# Mutating a minibinder against YALI0B16786p

The target is YALI0B16786p from Yarrowia lipolytica.

Target sequence: MNSEIYNFPPFFTRQPNETTWQAQLSHWKDVILTHSRETKQWRLSNTDSIFENKKIQRRLKPDVIQLVLSDLVSNKKADWVDSKTKTEVWIWWRSAEEWATLILAWIDSTGQNGSIVTFYDIAGDDSPGVPEMVGMDSTMLHKVCQVLVHQGKAAVMRDEDGNEVGLKV

Starting binder sequence: MSKKKKSLKEKKEEIEDDLRNSKESLKWSKSGLKNIKEYRKKNGSLSKKQFKFEKFLKEIIKGSKEFIKKLKKKLKKVKKKLKK

Modelled complex:
Amino acid sequence: MNSEIYNFPPFFTRQPNETTWQAQLSHWKDVILTHSRETKQWRLSNTDSIFENKKIQRRLKPDVIQLVLSDLVSNKKADWVDSKTKTEVWIWWRSAEEWATLILAWIDSTGQNGSIVTFYDIAGDDSPGVPEMVGMDSTMLHKVCQVLVHQGKAAVMRDEDGNEVGLKV
Amino acid sequence: MSKKKKSLKEKKEEIEDDLRNSKESLKWSKSGLKNIKEYRKKNGSLSKKQFKFEKFLKEIIKGSKEFIKKLKKKLKKVKKKLKK
Repeated sequence: MNSEIYNFPPFFTRQPNETTWQAQLSHWKDVILTHSRETKQWRLSNTDSIFENKKIQRRLKPDVIQLVLSDLVSNKKADWVDSKTKTEVWIWWRSAEEWATLILAWIDSTGQNGSIVTFYDIAGDDSPGVPEMVGMDSTMLHKVCQVLVHQGKAAVMRDEDGNEVGLKV
Repeated sequence: MSKKKKSLKEKKEEIEDDLRNSKESLKWSKSGLKNIKEYRKKNGSLSKKQFKFEKFLKEIIKGSKEFIKKLKKKLKKVKKKLKK
């Protein structure tokens, strides 16, 4: 992490002025979203190394980390993996709707409308249809596909055992 | 003493810690702002990230000055009570 604000020591201390605190939260959101996108980090725990900068010997306090994560969730940039423990989030550097649009664009550009595509075809490790989605958390991918289903643009396909295996646009 | 009640010594220490942290934030922010102003003079403009950082530094400077003023008033009151 090489941004100027991430190497600014007061960035790791909750600012007491409310207006400044809101700006600090917004900057933490930008730092987290940028890092997650660049490294394809789909999940972020409250113990993640992003919350400590060893170069300047600064770390966010645990209660401040919790506020940062809660702010991401309230701004729809993250979801709690477990809403009871609130120790880890899925990171939405693109919204589920934006990801769904990328899937549709891929299907349309490859002439696969009316065909079944597997979840592995979309986001799998080997030649994914949407390269930016490679390695996407399976729960996140399900949520993306449900956007299309809710819009009436797709159906989730199941195997004989009822397991979700793909999508038909 | 109830579990909700802090001693005057504890209140003093908290105020002194907050004051130290706020003075540090002010010092770092003024230094950062000086560096950004120097960069602008040499390069004619700032990037979007530098502009956002400059705005943040100015907000911290303003907020820290206001908070330091409040803390100094609180500290004076607590010190007076500790002396009788």

Every structure and every effect on binding described here is a computer prediction, with nothing measured at the bench.

## Step 1: S64H and F67W

With S64H and F67W, both on the binder's second helix, the design scores far below the start, which remains the running best. S64 only grazes target Q15, whereas the histidine hydrogen-bonds to it and lies against target P16. The tryptophan rests on P16, as the phenylalanine does. These contacts do not explain the drop, though two enlarged side chains may be hard to fit beside the same target loop.

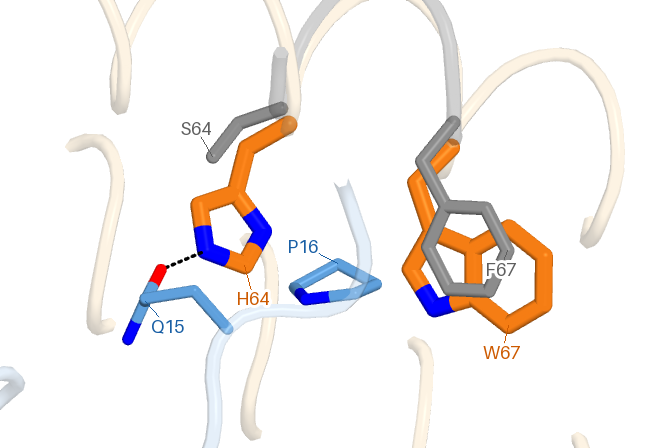
S64H and F67W beside target Q15 and P16, with old side chains in gray, new ones in orange and target residues in blue. Only one of the repeated predictions is pictured each time, with dashes for its possible hydrogen bonds; the text counts only contacts that most of the models share.

## Step 2: N21D and W28F

The first helix takes N21D and W28F, and the result scores above the start. N21 has no lasting partner on the target, while the aspartate settles against target T13. At binder position 28, phenylalanine covers the same target residues as tryptophan, F8, P9 and P10, so a single ring seems enough for this nonpolar patch. Either mutation could supply the gain, and both carry forward in the new running best.

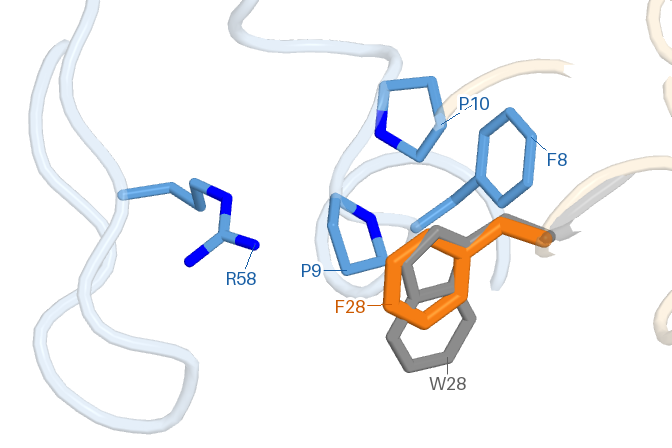
W28F with target F8, P9, P10 and R58.

## Step 3: K52Y and F67L

Pairing K52Y with F67L on the second helix gives a design that scores far below the running best, and neither is kept. K52 skims target H27 and D30, and the tyrosine skims only H27. Leucine preserves the contact with target P16, while binder F56 adds one with target T20. Little is visibly lost, which leaves the large penalty unexplained.

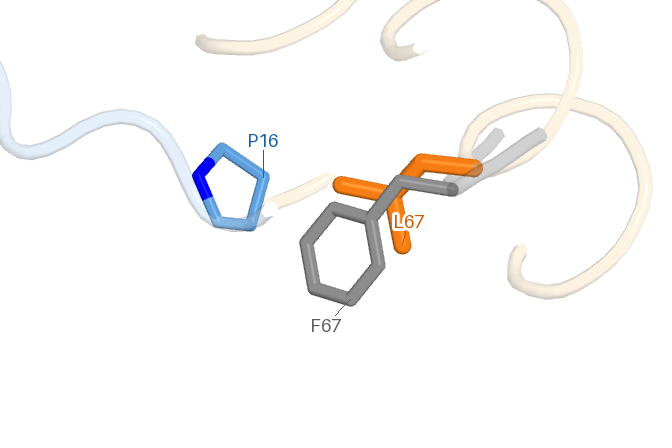
F67L next to target P16.

## Step 4: D21K, F28W and F56H

The combination of D21K, F28W and F56H scores far below the running best and is dropped. On the second helix, F56 nestles among target I5, F8, F11, A23, Q24 and H27. Histidine holds only H27, albeit with a hydrogen bond, and giving up that largely hydrophobic seat is a plausible cost. Meanwhile, binder residue 21 moves from target T13 to P16, and the restored W28 keeps the same partners. Binder I60 loses target Q15, and binder F67 gains target N17.

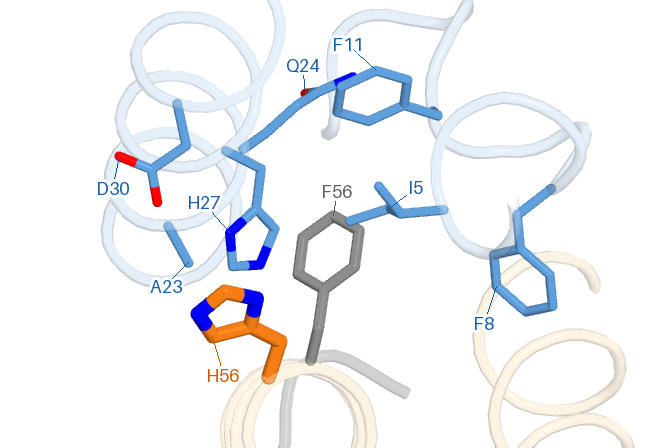
F56H among target I5, F8, F11, A23, Q24 and H27.

## Step 5: K49R and I60T

K49R and I60T, both on the second helix, score below the running best and are set aside. I60 lies against target F8 and Q15, but the smaller, more polar threonine merely brushes target Q15 and T20. K49 has no settled contact, and arginine only just reaches target S3. Binder F56 picks up T20, yet thinner packing at position 60 may outweigh that.

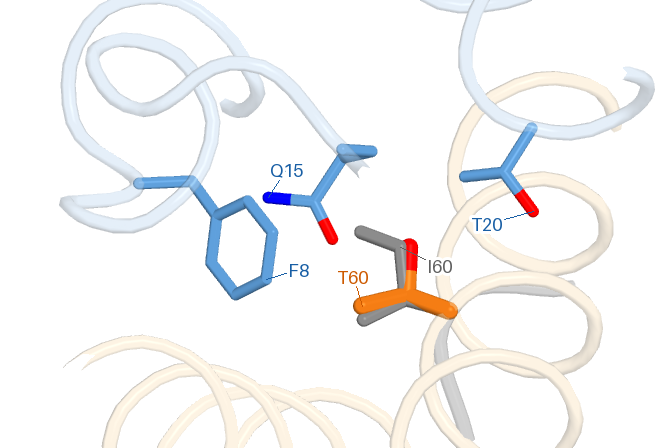
I60T with target F8, Q15 and T20.

## Step 6: S29A, K52E and F67E

Next come S29A on the first helix and K52E and F67E on the second, which together score above the running best. Where K52 hovers near target H27 and D30, the glutamate hydrogen-bonds to target N2. Binder K49 now engages the target's N-terminus too: it hydrogen-bonds to the M1 backbone, forms a backbone hydrogen bond with N2 and leans against that residue.

Binder residue 29 still only grazes target F8, and residue 67 still rests on target P16. The new N-terminal contacts are thus an appealing explanation, although no mutation is tested alone. All three join the running best.

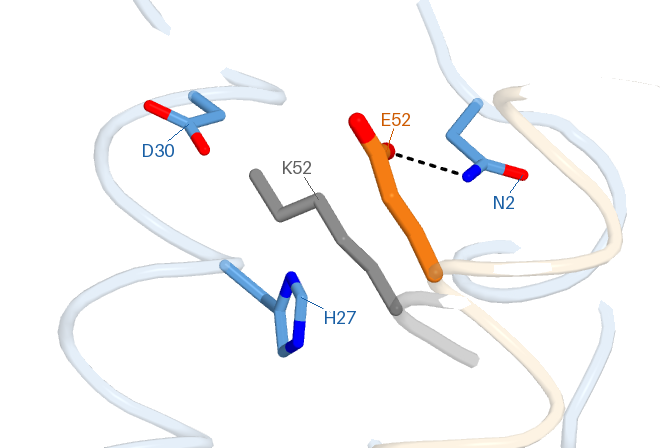
K52E with target N2, H27 and D30.

## Step 7: S25A and E66K

A design with S25A on the first helix and E66K on the second scores about level with the running best, which stays as it is. Alanine remains against target P10 but lacks the serine's hydrogen bond to target Q15. Lysine reduces the E66 hydrogen bond with target N17 to a glancing contact. Either these bonds contribute little, or a new one between binder E59 and target T20 compensates.

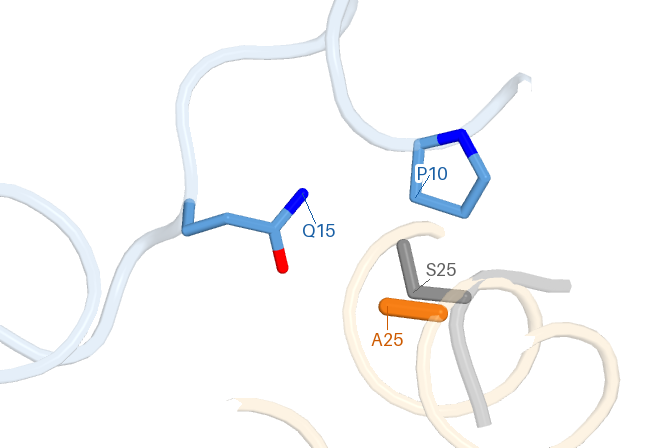
S25A beside target P10 and Q15.

## Step 8: E24W, E52Q and F53L

Together, E24W, E52Q and F53L score far below the running best and are discarded. On the first helix, tryptophan trades the E24 salt bridge with target R58 for packing against target P9, P10 and R58. On the second, glutamine keeps the hydrogen bond to target N2, and leucine meets target E4, I5 and F8, as F53 does. Leucine may fill that space less well than a flat ring, but the other mutations could share the blame.

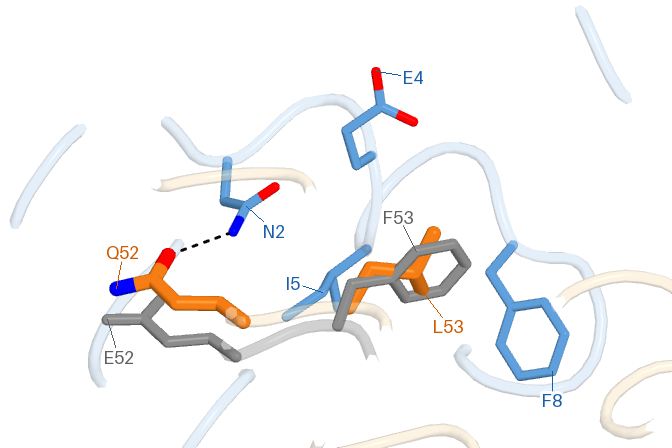
F53L and E52Q with target N2, E4, I5 and F8.

## Step 9: F56Y, I60F and E66K

Introducing F56Y, I60F and E66K leaves the score about unchanged, and none is adopted. Tyrosine retains all the target partners of F56 except Q24. In the running best, I60 contacts target Q15 and T20; phenylalanine adds target F8 and P10, and binder A29 also closes on F8.

Against that, K66 loses the hydrogen bond to target N17. Binder D21 leaves target T13, and both the E24 salt bridge to target R58 and the S25 hydrogen bond to target Q15 disappear. Added nonpolar packing may roughly balance these losses.

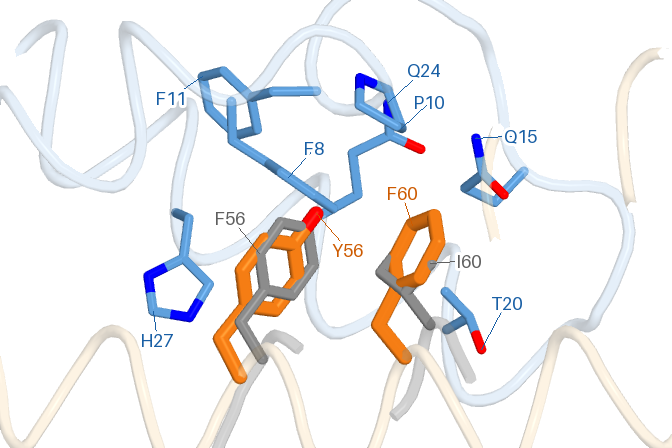
F56Y and I60F amid target F8, P10, F11, Q15, T20, Q24 and H27.

## Step 10: E24D, F56L and L57I

The variant carrying E24D, F56L and L57I scores below the running best and goes no further. Aspartate maintains the salt bridge to target R58, and isoleucine stays on target F8. Leucine at 56, however, reaches only target I5 and H27, suggesting that a hydrophobic side chain also needs breadth to span this site. Elsewhere, binder F28 comes off target F8, and binder K49 loses its hydrogen bonds to target M1 and N2.

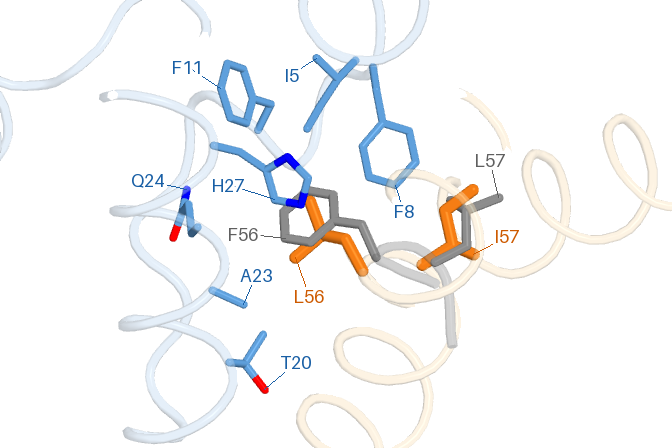
F56L and L57I with target I5, F8, F11, A23, Q24 and H27.

## Step 11: S22W and I60Q

With S22W on the first helix and I60Q on the second, the score falls far below the running best, and both are rejected. Beforehand, S22 lightly touches target P16, and I60 sits against target Q15 and T20. The mutant cannot be placed reliably on the target, so its contacts are unknown. Crowding at position 22 and a polar amide at 60 are both possible causes.

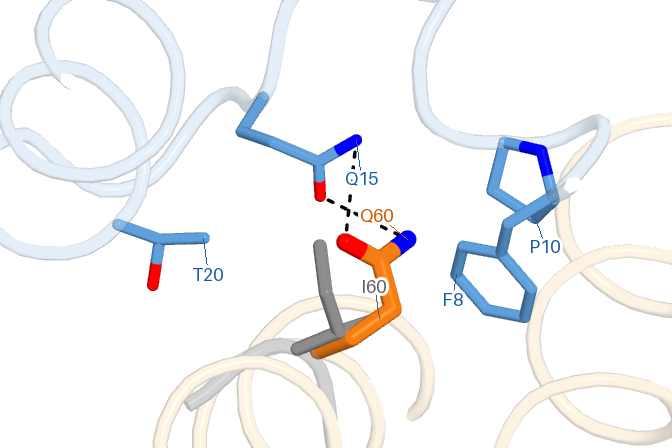
I60Q with target F8, P10, Q15 and T20.

## Step 12: Y39I and E59V

Y39I and E59V score roughly on a par with the running best and are not carried forward. Position 39, on the first helix, has no persistent target contact with either side chain. Valine at 59 retains the backbone hydrogen bond with target T20 and adds packing there. Binder Q50 gains target E4, while binder E24 loses its salt bridge to target R58, again with no evident net cost.

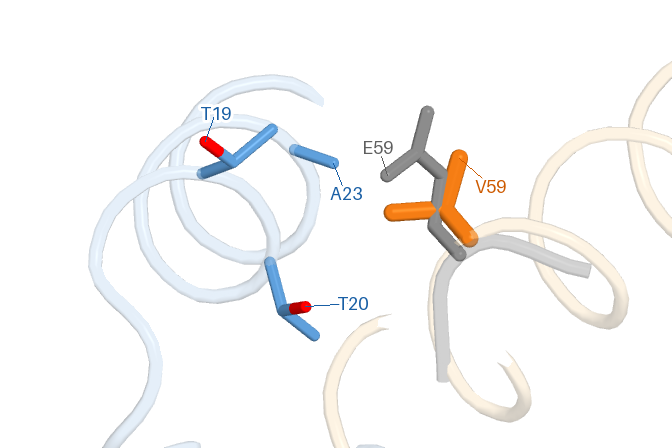
E59V near target T19, T20 and A23.

## Step 13: S22G and E52D

Shortening two side chains through S22G and E52D makes little difference to the score, so the running best stands. Glycine gives up the serine's faint contact with target P16. Aspartate, a methylene shorter than glutamate, loses the hydrogen bond to target N2 and only skirts target N2, I5 and H27. Binder Q50 again gains target E4. The hydrogen bond from position 52 therefore looks dispensable, at least in this setting.

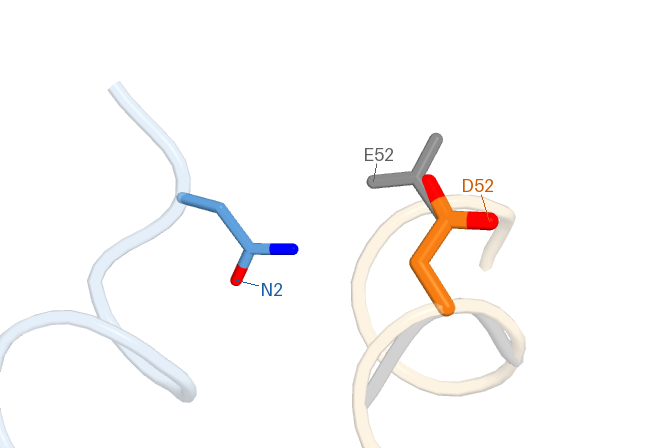
E52D beside target N2.

## Step 14: F28M and G63L

When F28M is combined with G63L, the design scores far below the running best and is abandoned. Methionine holds target P9 and P10 but lets go of F8. On the second helix, G63 scarcely meets target N17 and T20, whereas leucine presses against both and T19, and binder E67 also gains N17. Binder K49, though, loses its hold on target M1 and N2. The missing ring may matter, or bulk at 63 may shift the helix away from the target's N-terminus.

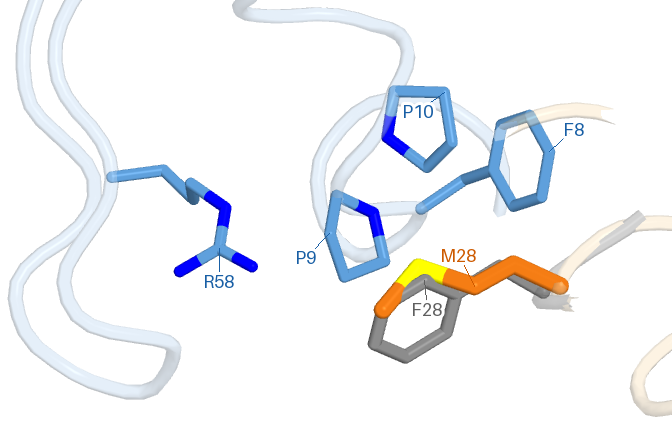
F28M with target F8, P9, P10 and R58.

## Step 15: K49T, F53R and E66S

The second helix receives K49T, F53R and E66S, scoring far below the running best, so none is retained. All three original residues have target partners: K49 has M1 and N2, F53 has E4, I5 and F8, and E66 has N17. The modelled mutant complex is too uncertain to show what replaces them. A charged arginine against I5 and F8 could be costly, as could shortening the lysine.

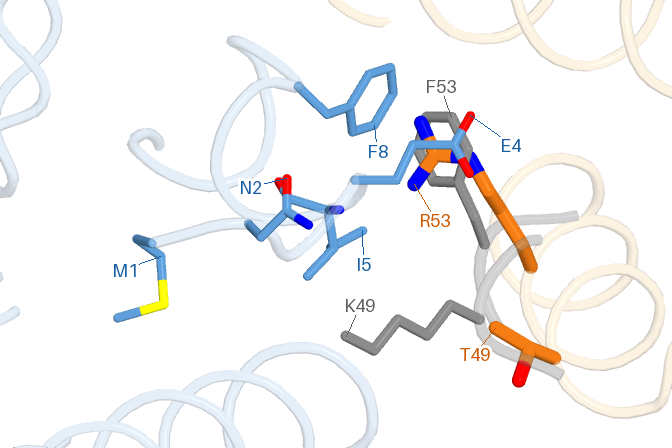
F53R and K49T with target M1, N2, E4, I5 and F8.

## Step 16: E52Q and F53W

The neighbouring mutations E52Q and F53W score far below the running best and are left behind. Tryptophan contacts the same target residues as phenylalanine, E4, I5 and F8. But residue 52 no longer bonds to target N2, and binder K49 detaches from target M1 and N2. Since glutamine keeps its N2 bond in step 8, the larger ring may be what unsettles this end of the interface.

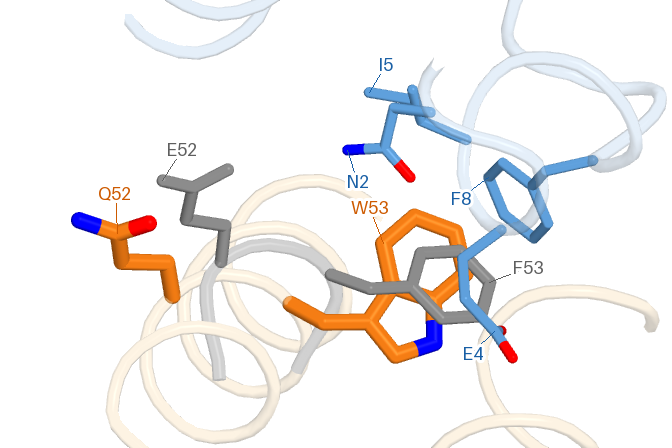
F53W and E52Q beside target N2, E4, I5 and F8.

## Step 17: F28A, L57I and E67G

F28A, L57I and E67G yield a score below the running best, and the set is not taken up. Alanine reaches target P10 but no longer F8 or P9, and glycine gives up target P16. Isoleucine, like L57, lies on F8. Binder E24 also loses its salt bridge to target R58, and binder I60 parts from target T20. A smaller buried surface is a reasonable reading, perhaps compounded by glycine loosening the helix.

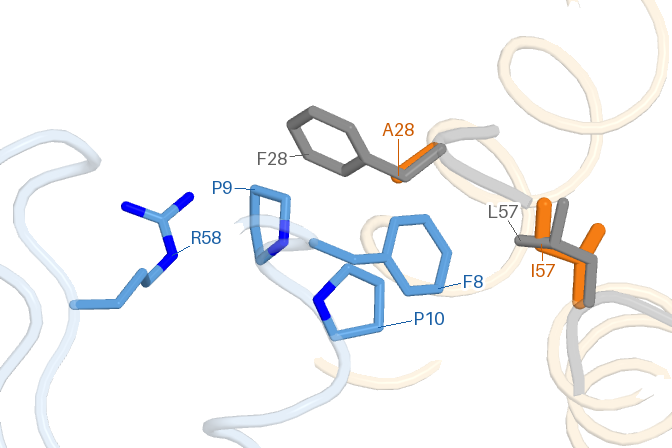
F28A and L57I with target F8, P9, P10 and R58.

## Step 18: L57Y and E66Y

With L57Y and E66Y on the second helix, the design scores far below the running best, and neither is kept. Y57 still meets target F8, but Y66 exchanges the hydrogen bond to target N17 for a marginal touch. Binder K49 again loses target M1 and N2. Extra bulk beside F8 might displace the helix, although the two mutations cannot be separated.

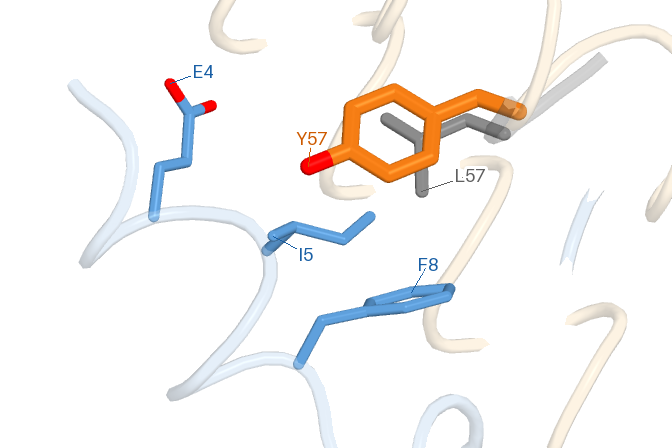
L57Y near target E4, I5 and F8.

## The final design

The overall best is the design from step 6, which carries N21D, W28F, S29A, K52E and F67E. It scores far above the start, and its interface is predicted with confidence.

Final binder sequence: MSKKKKSLKEKKEEIEDDLRDSKESLKFAKSGLKNIKEYRKKNGSLSKKQFEFEKFLKEIIKGSKEEIKKLKKKLKKVKKKLKK

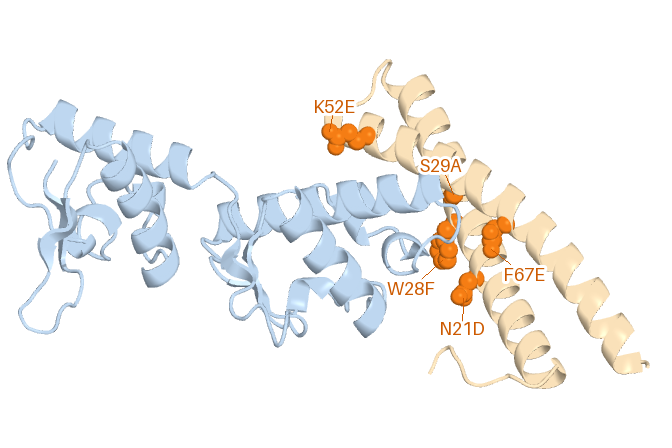
The whole final complex, with the target in pale blue, the binder in pale orange and side chains that differ from the start as orange spheres.

## What this target wants from a binder

Because every step combines mutations, preferences at single positions are inferences. The predictions favor a hydrophobic core around target F8, built from binder F28, F53, F56 and L57. Position 56 has the broadest reach and appears to need a six-membered aromatic ring: a design with tyrosine holds level, while those with histidine or leucine fall. Phenylalanine is favored at 28 and 53, and leucine at 57, with every alternative appearing only in lower-scoring designs. Nearby, position 60 suits a nonpolar side chain such as isoleucine or phenylalanine over threonine or glutamine.

Around this core, the predictions favor a polar rim: K49 and an acidic residue at 52 by the target's N-terminus, D21 by target T13, and E67 by target P16. Designs that lose the K49 hydrogen bonds consistently score lower. By contrast, the bonds from binder E24, S25, E52 and E66 can each disappear in designs that hold level.

The changes to avoid are shrinking the core side chains, making them strongly polar, and adding bulk at binder positions 53, 57, 63 or 64. A new contact at the edge is no assurance of tighter predicted binding, especially when the grip on target F8 or the N-terminus loosens with it.